The target is a heat-shock protein from Prevotellaceae.

Target sequence: MEAFKLVNFKNEYNTNMPIVRSIEGSECEAVCRSLFRSWHVNTLEEFFEKEEQEFVLLDDINAEDEDFDWNKVFNSIGIPVPNEVFINFERFNSIDVFLFKDFCKYFDDIWYPAADDIEVFDASFNWIVSVKHYGAVHYAKI

Starting binder, the first reference: MAHLLRVKPYLEFQYPETKQELVDVRAEIAGVPPGSGEHQDLLKRERRIEKHARALKALLDEIYDWERRQ

This is the structural model for those sequences.
């Protein structure tokens, strides 16, 4: 994620952002290739086109809402809550890994409203949840 | 930075709107009995709006700092 978010987190909580690890470089390319293979896309453009055309909007759920709850999201899409989540902030150049509990706890510090378009997935590559900068939540699963 | 520049107009619009929400929630807090459940709910909302406003300012400051360096 952007370095200023890490600085803001440290200033607010007096501790480091609880990132399990950041996946970068060739490892990130390998993760992205594996995800894209599972989702039958070959390029970043094809992936975002699939997201735009095929992902399902979760009605009545918005990430800017005070009562937004990731457990409700997973319950709505019918998959068990993951242990860890992989977060893409833009172009799959870097992927941050969080424990699900920390991701839920600190979501307001990870996803900045009005700015961040993110994809949330895990090591299964079986599901993706996207959160748009205006708070709309879409998903797909295979 | 490219994604921040793309959303810059949204950030510049949303920041003053969020600051107005903060003014409005503070007015609501003033009209509710301290110690009530409603007062506690409004205080939680105020803290969330404050955090949102700080995030928007941090994003705008990053954009403006980058623009000054160009």
């Amino acid at each position: 994620m952007e370095a200023f978010k890490l600085v803001n987190f440290k200033n607010e909580y007096n501790t480091n952002m609880p990132i399990v690890r950041s996946i970068e470089g060739s490892e990130c390319e390998a993760v992205c290739r594996s995800l894209f293979r599972s989702w039958h896309v070959n390029t970043l453009e094809e992936f975002f086109e699939k997201e735009e055309q095929e992902f399902v909007l979760l009605d009545d759920i918005n990430a800017e809402d005070e009562d937004f709850d990731w457990n409700k999201v997973f319950n709505s899409i019918g998959i068990p809550v993951p242990n860890e989540v992989f977060i893409n902030f833009e172009r799959f150049n870097s992927i941050d890994v969080f424990l699900f509990k920390d991701f839920c706890k600190y979501f307001d510090d990870i996803w900045y409203p009005a700015a961040d378009d993110i994809e949330v997935f895990d090591a299964s590559f079986n599901w993706i949840v996207s959160v748009k900068h205006y708070g709309a939540v879409h998903y797909a699963k295979i | 930075m490219a994604h921040l520049l793309r959303v810059k107009p949204y950030l510049e619009f949303q920041y003053p709107e969020t600051k107005q929400e903060l003014v409005d929630v503070r007015a609501e807090i003033a009209g509710v009995p301290p110690g009530s459940g409603e007062h506690q709910d409004l205080l939680k909302r105020e803290r969330r709006i404050e955090k949102h406003a700080r995030a928007l300012k941090a994003l705008l400051d990053e954009i403006y700092d980058w623009e000054r360096r160009q």

All structures and effects of sequence changes here are inferred from computer predictions, not measured.

## Variant 1: Ala2Asp, Tyr10Phe, Glu62Met

In the binder, Tyr10 rests against target His133, Glu62 meets target Phe4, and Ala2 has no consistent partner. Are these three replacements deleterious to predicted binding?

No, together they are about neutral, and the reference stays. The variant's placement is uncertain, so contacts cannot explain why.

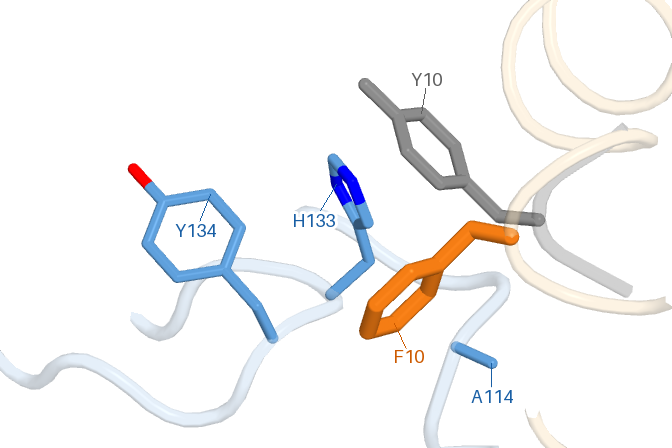
Tyr10Phe, with the old side chain in gray, the new one in orange, and target Ala114, His133 and Tyr134 in blue. Only one of the repeated predictions is pictured each time, with dashes for its possible hydrogen bonds; the text goes by what most predictions agree on, which may be fewer bonds.

## Variant 2: Leu11Phe, Asp41Thr, Ala58Leu

Binder Leu11 lies against target Ala114 and Ala115, binder Ala58 grazes target Asn8, and binder Asp41 makes no lasting contact. Do these replacements impair binding?

Yes, predicted binding is impaired, and no reliable arrangement emerges. Phenylalanine may fit poorly against the alanines, but no single replacement can be blamed.

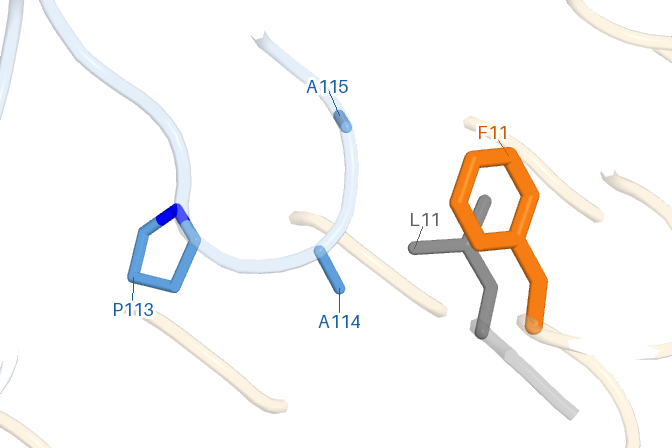
Leu11Phe beside target Pro113, Ala114 and Ala115.

## Variant 3: Leu11Lys, Glu62Ser

Is there any binding benefit from replacing Leu11, which touches target Ala114 and Ala115, together with binder Glu62, which touches target Phe4?

None. The pair is a predicted liability, with no dependable pose. One possible cause is lysine's charge sitting against nonpolar alanines, though the serine may contribute.

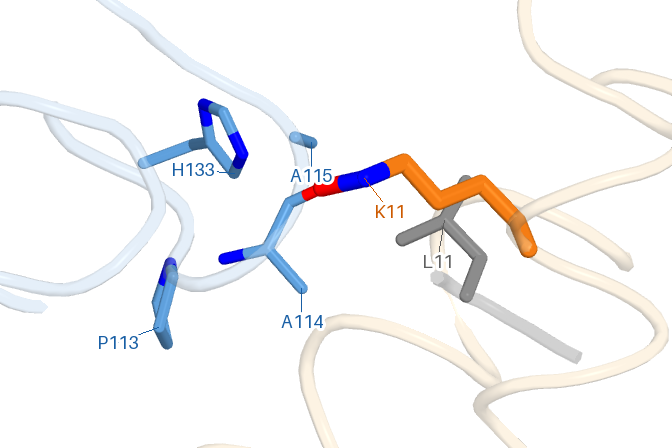
Leu11Lys with target Pro113, Ala114, Ala115 and His133.

## Variant 4: Val7Phe, Arg45Lys

Val7, in the binder's first helix, nestles against target Ala115 and His133. Arg45, in its second helix, forms a salt bridge with target Glu66. Are these replacements deleterious?

Yes, they are predicted to be, and the binder's position is unresolved. The ring may crowd valine's site, or the shorter lysine may pair less well.

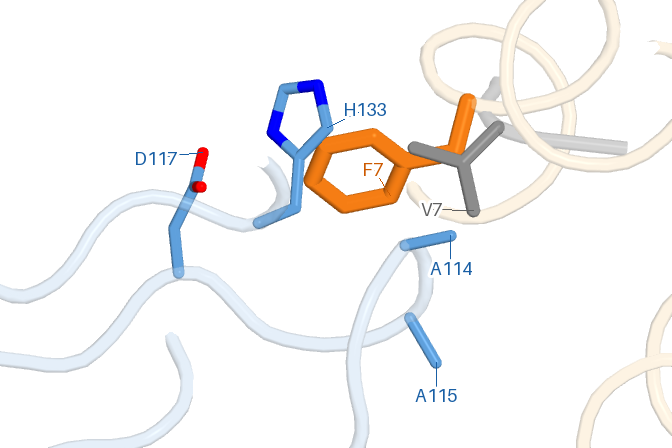
Val7Phe among target Ala114, Ala115, Asp117 and His133.

## Variant 5: Arg48Asn

Binder Arg48 hydrogen-bonds to the backbone of target Glu64 and Asp65 and leans on target Glu66. Does Arg48Asn impair binding?

Yes, modelled binding is impaired. The new contacts are uncertain, but a short, neutral asparagine probably cannot match arginine's reach or its attraction to this acidic loop.

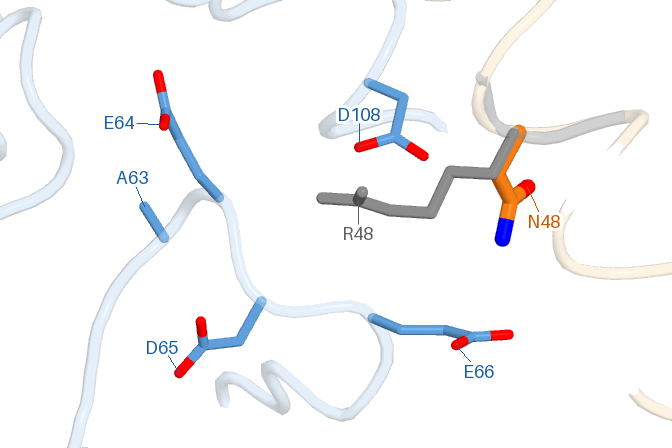
Arg48Asn, overlaid on the reference pose, with target Glu64, Asp65, Glu66 and Asp108.

## Variant 6: Lys44Thr

Is there any binding benefit from Lys44Thr, at a binder position with no regular hold on the target?

No benefit and no harm are predicted, so the reference stays. Threonine finds no stable partner either, which likely explains the tolerance.

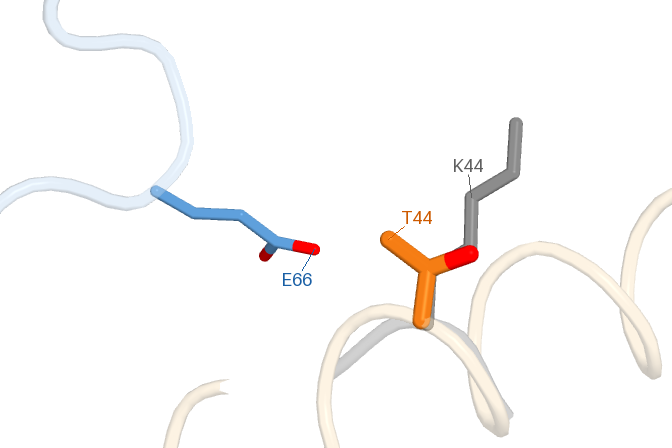
Lys44Thr shown with target Glu66.

## Variant 7: Leu59Asp

Binder Leu59 sits among target Phe4, Tyr112 and Ala115. Is Leu59Asp deleterious to binding?

Yes, it is computed to be deleterious, and the complex cannot be modelled reliably. Aspartate is costly to remove from water and probably suits this hydrophobic patch poorly.

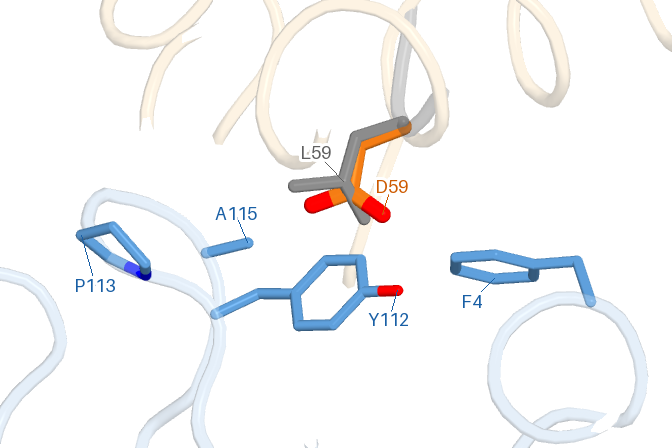
Leu59Asp, overlaid on the reference pose, with target Phe4, Tyr112, Pro113 and Ala115.

## Variant 8: Gln14His

Does Gln14His, replacing a binder residue that touches target Ala114, impair binding?

No, predicted binding is left about intact, and the reference is kept. Histidine makes no persistent contact, binder Arg48 loses its bond to target Asp65, and binder Lys51 leaves target Asp108. These contacts appear dispensable.

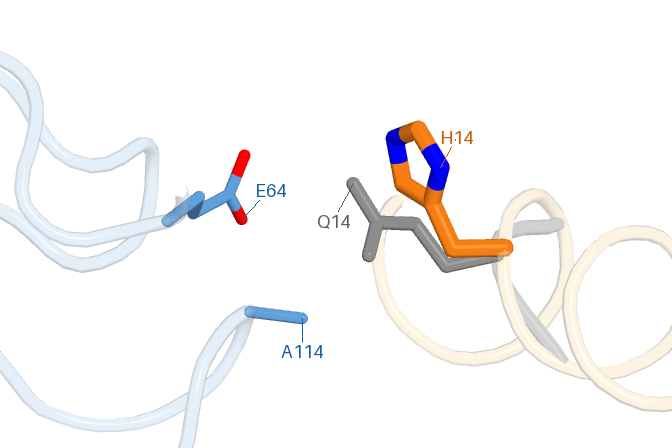
Gln14His with target Glu64 and Ala114.

## Variant 9: Ala58Gln

Ala58, in the binder's second helix, only brushes target Asn8. Is there any binding benefit from Ala58Gln?

Yes, a large predicted benefit, and this variant becomes the reference. Glutamine hydrogen-bonds to target Asn8, apparently spanning a gap that alanine leaves open. The gain comes despite lost contacts between binder Arg48, Lys51 and Leu59 and target Asp65, Asp108 and Tyr112, respectively.

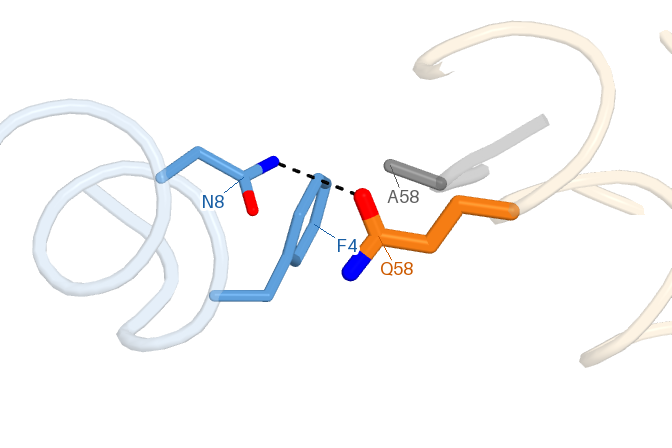
Ala58Gln beside target Phe4 and Asn8.

## Variant 10: Arg48Ala, Arg54Leu

Binder Arg48 now contacts target Glu64 and Glu66 and forms a salt bridge with target Asp108. Binder Arg54 pairs with target Glu12. Are these replacements deleterious?

Yes, severely so in the prediction, which yields no trustworthy pose. Removing two positive charges from opposite an acidic surface is the likely cause, though their shares cannot be separated.

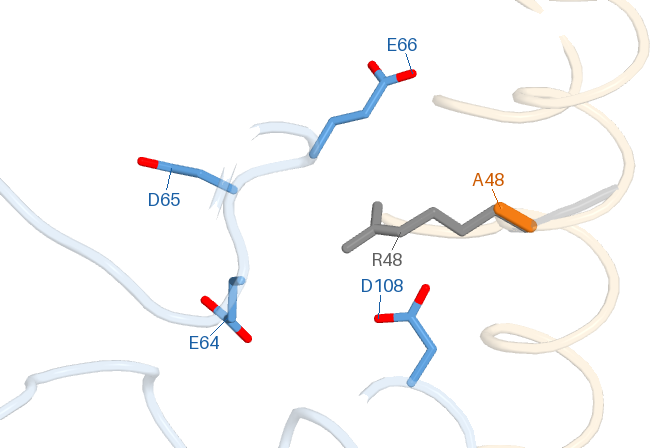
Arg48Ala, overlaid on the reference pose, with target Glu64, Asp65, Glu66 and Asp108.

## Variant 11: Tyr10Phe, Arg48Asn, Leu56Glu

Binder Tyr10 touches target Ala114, His133 and Tyr134, binder Arg48 engages target Glu64, Glu66 and Asp108, and binder Leu56 skims target Pro113 and Ala114. Do these replacements impair binding?

Yes, predicted binding is greatly impaired. In the binder, Phe10 and Glu56 keep the old contacts, but Asn48 holds none. Binder Leu11 also loses target Ala115, and binder Arg54 loses target Glu12. The missing arginine is a likely contributor, as in variant 5, and the added negative charge may compound it.

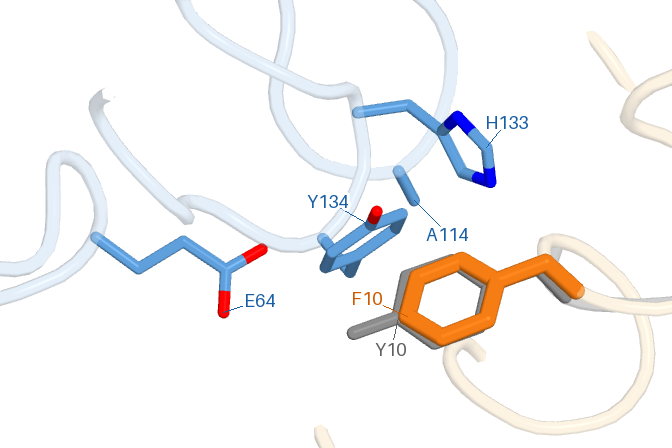
Tyr10Phe with target Glu64, Ala114, His133 and Tyr134.

## Variant 12: His3Tyr, Tyr10Phe

Binder His3 hydrogen-bonds to the backbone of target Ala115, while binder Tyr10 lies against target Ala114, His133 and Tyr134. Is there any binding benefit from these replacements?

None. They are a major predicted liability, leaving the pose in doubt. The larger tyrosine may disrupt histidine's backbone bond, but its effect is not isolated.

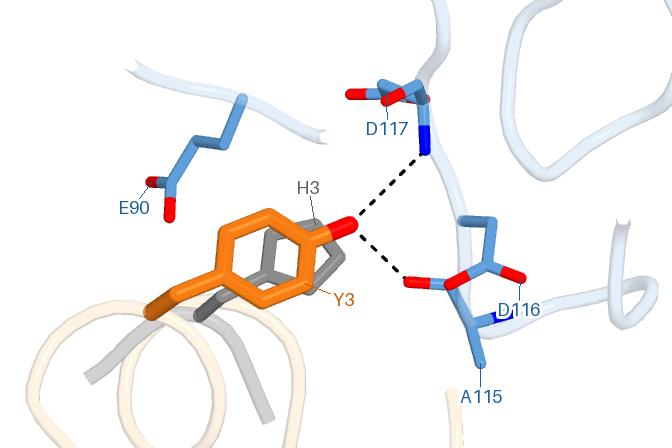
His3Tyr with target Glu90, Ala115, Asp116 and Asp117.

## Variant 13: His3Arg, Ala55Ile

Binder His3 bonds to the backbone of target Ala115, and binder Ala55 touches target Tyr112. Are these replacements deleterious?

No, they are predicted to be advantageous, and both enter the reference. Binder Arg3 keeps the backbone bond, touches target Glu90 and forms salt bridges with target Glu2 and Asp116. Binder Ile55 still meets target Tyr112, perhaps covering more of its ring. Binder Val7 regains target Ala115, and binder Lys51 takes over target Glu12 from binder Arg54. Either replacement could account for the gain.

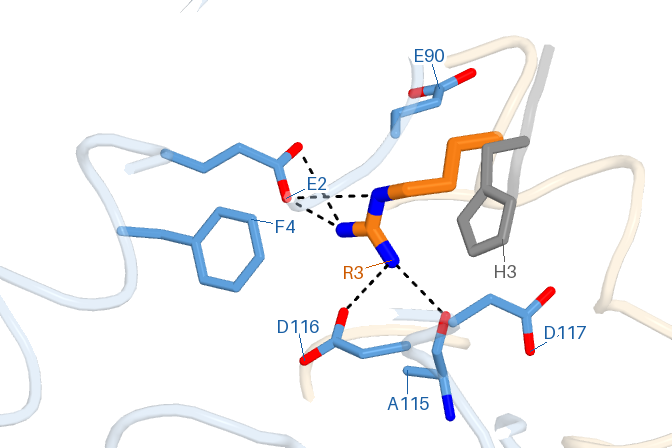
His3Arg with target Glu2, Glu90, Ala115 and Asp116.

## Variant 14: Glu62Met

Binder Glu62 has no consistent target partner in this reference. Is there any binding benefit from Glu62Met?

Yes, a predicted benefit, and it is carried forward. Methionine settles against target Phe4, whose ring probably prefers a flexible nonpolar neighbour to a carboxylate. In variant 1, the other replacements or the different background may have masked this advantage.

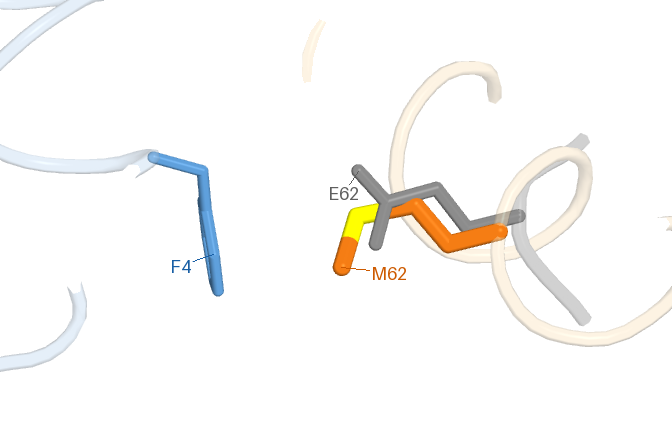
Glu62Met beside target Phe4.

## Variant 15: Val7Tyr

Binder Val7 fits against target Ala115 and His133. Does Val7Tyr impair binding?

Yes, computed binding is impaired, so valine stays. Tyrosine keeps both contacts and adds a hydrogen bond to target Asp117, but binder Leu11 loses target Ala115. A bulky ring may disturb nearby packing, which would also fit variant 4.

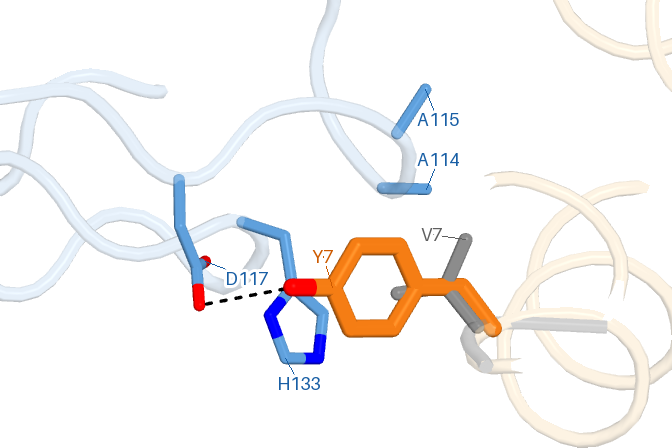
Val7Tyr among target Ala114, Ala115, Asp117 and His133.

## Variant 16: Arg3His, Gln14Lys, Leu56Lys

Binder Arg3 engages target Glu2, Glu90, Ala115 and Asp116, binder Gln14 touches target Ala114, and binder Leu56 grazes target Pro113 and Ala114. Are these replacements deleterious?

No, they are advantageous in the prediction, and all are kept. Binder His3 gives up the salt bridges but retains target Glu90 and Ala115 and adds target Asp117. Both lysines keep their predecessors' contacts.

Binder Tyr10 and Lys51 gain hydrogen bonds to target Glu64 and Tyr13, respectively, and binder Arg45 gains packing against target Glu66. Binder Leu11 loses target Ala115, binder Arg48 its bond to target Glu64, and binder Lys51 its salt bridge to target Glu12. Extra positive charge may suit the acidic target, but the contacts single out no cause.

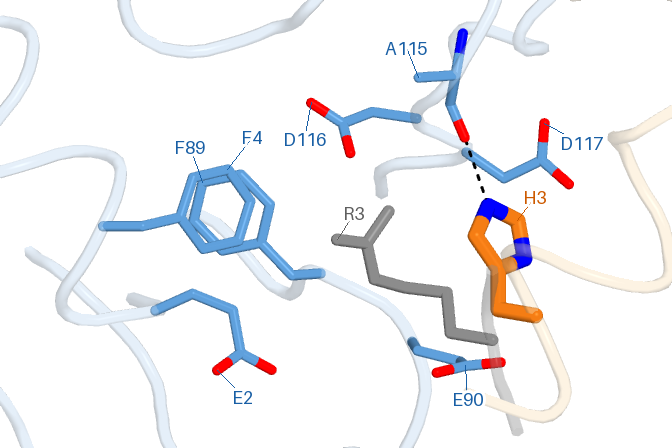
Arg3His with target Glu2, Glu90, Ala115, Asp116 and Asp117.

## What this target wants from a binder

Variant 16 is the best overall, with far better predicted binding than the start. It carries Gln14Lys, Ala55Ile, Leu56Lys, Ala58Gln and Glu62Met.

Final sequence: MAHLLRVKPYLEFKYPETKQELVDVRAEIAGVPPGSGEHQDLLKRERRIEKHARIKKQLLDMIYDWERRQ

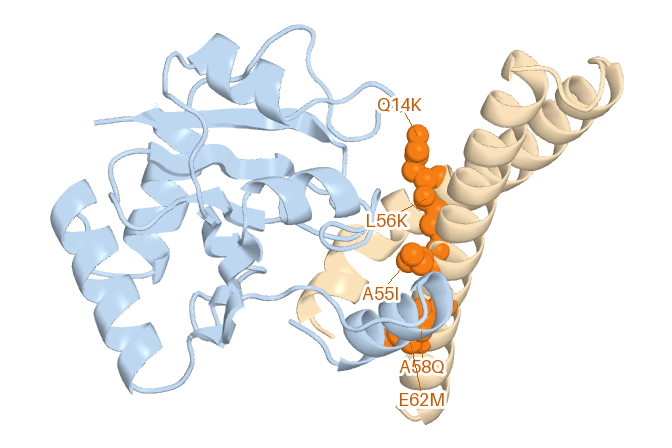
The final complex, with the target in pale blue, the binder in pale orange, and side chains that differ from the start as orange spheres.

On the binder's second helix, the predictions favor Gln58 for hydrogen bonding to target Asn8 and Met62 for covering target Phe4, each supported by a single replacement. Nonpolar binder residues Ile55 and Leu59 meet target Tyr112 and Phe4. The binder's positively charged Arg45, Arg47, Arg48, Lys51 and Arg54 face target Glu12, Glu66, Asp108 and Asp109, with the clearest evidence for binder Arg48.

On the first helix, they favor aliphatic Val7 and Leu11 against the target's Ala114–Ala115 loop, aromatic binder Tyr10 against target His133 and Tyr134, and histidine or arginine at binder position 3 to bond with the target backbone.

The predictions argue against shortening and neutralizing binder Arg48, placing an acid at position 59, or putting a large ring at position 7. Tyrosine at position 3 and phenylalanine or lysine at position 11 also look unfavorable, although these appear only alongside other replacements.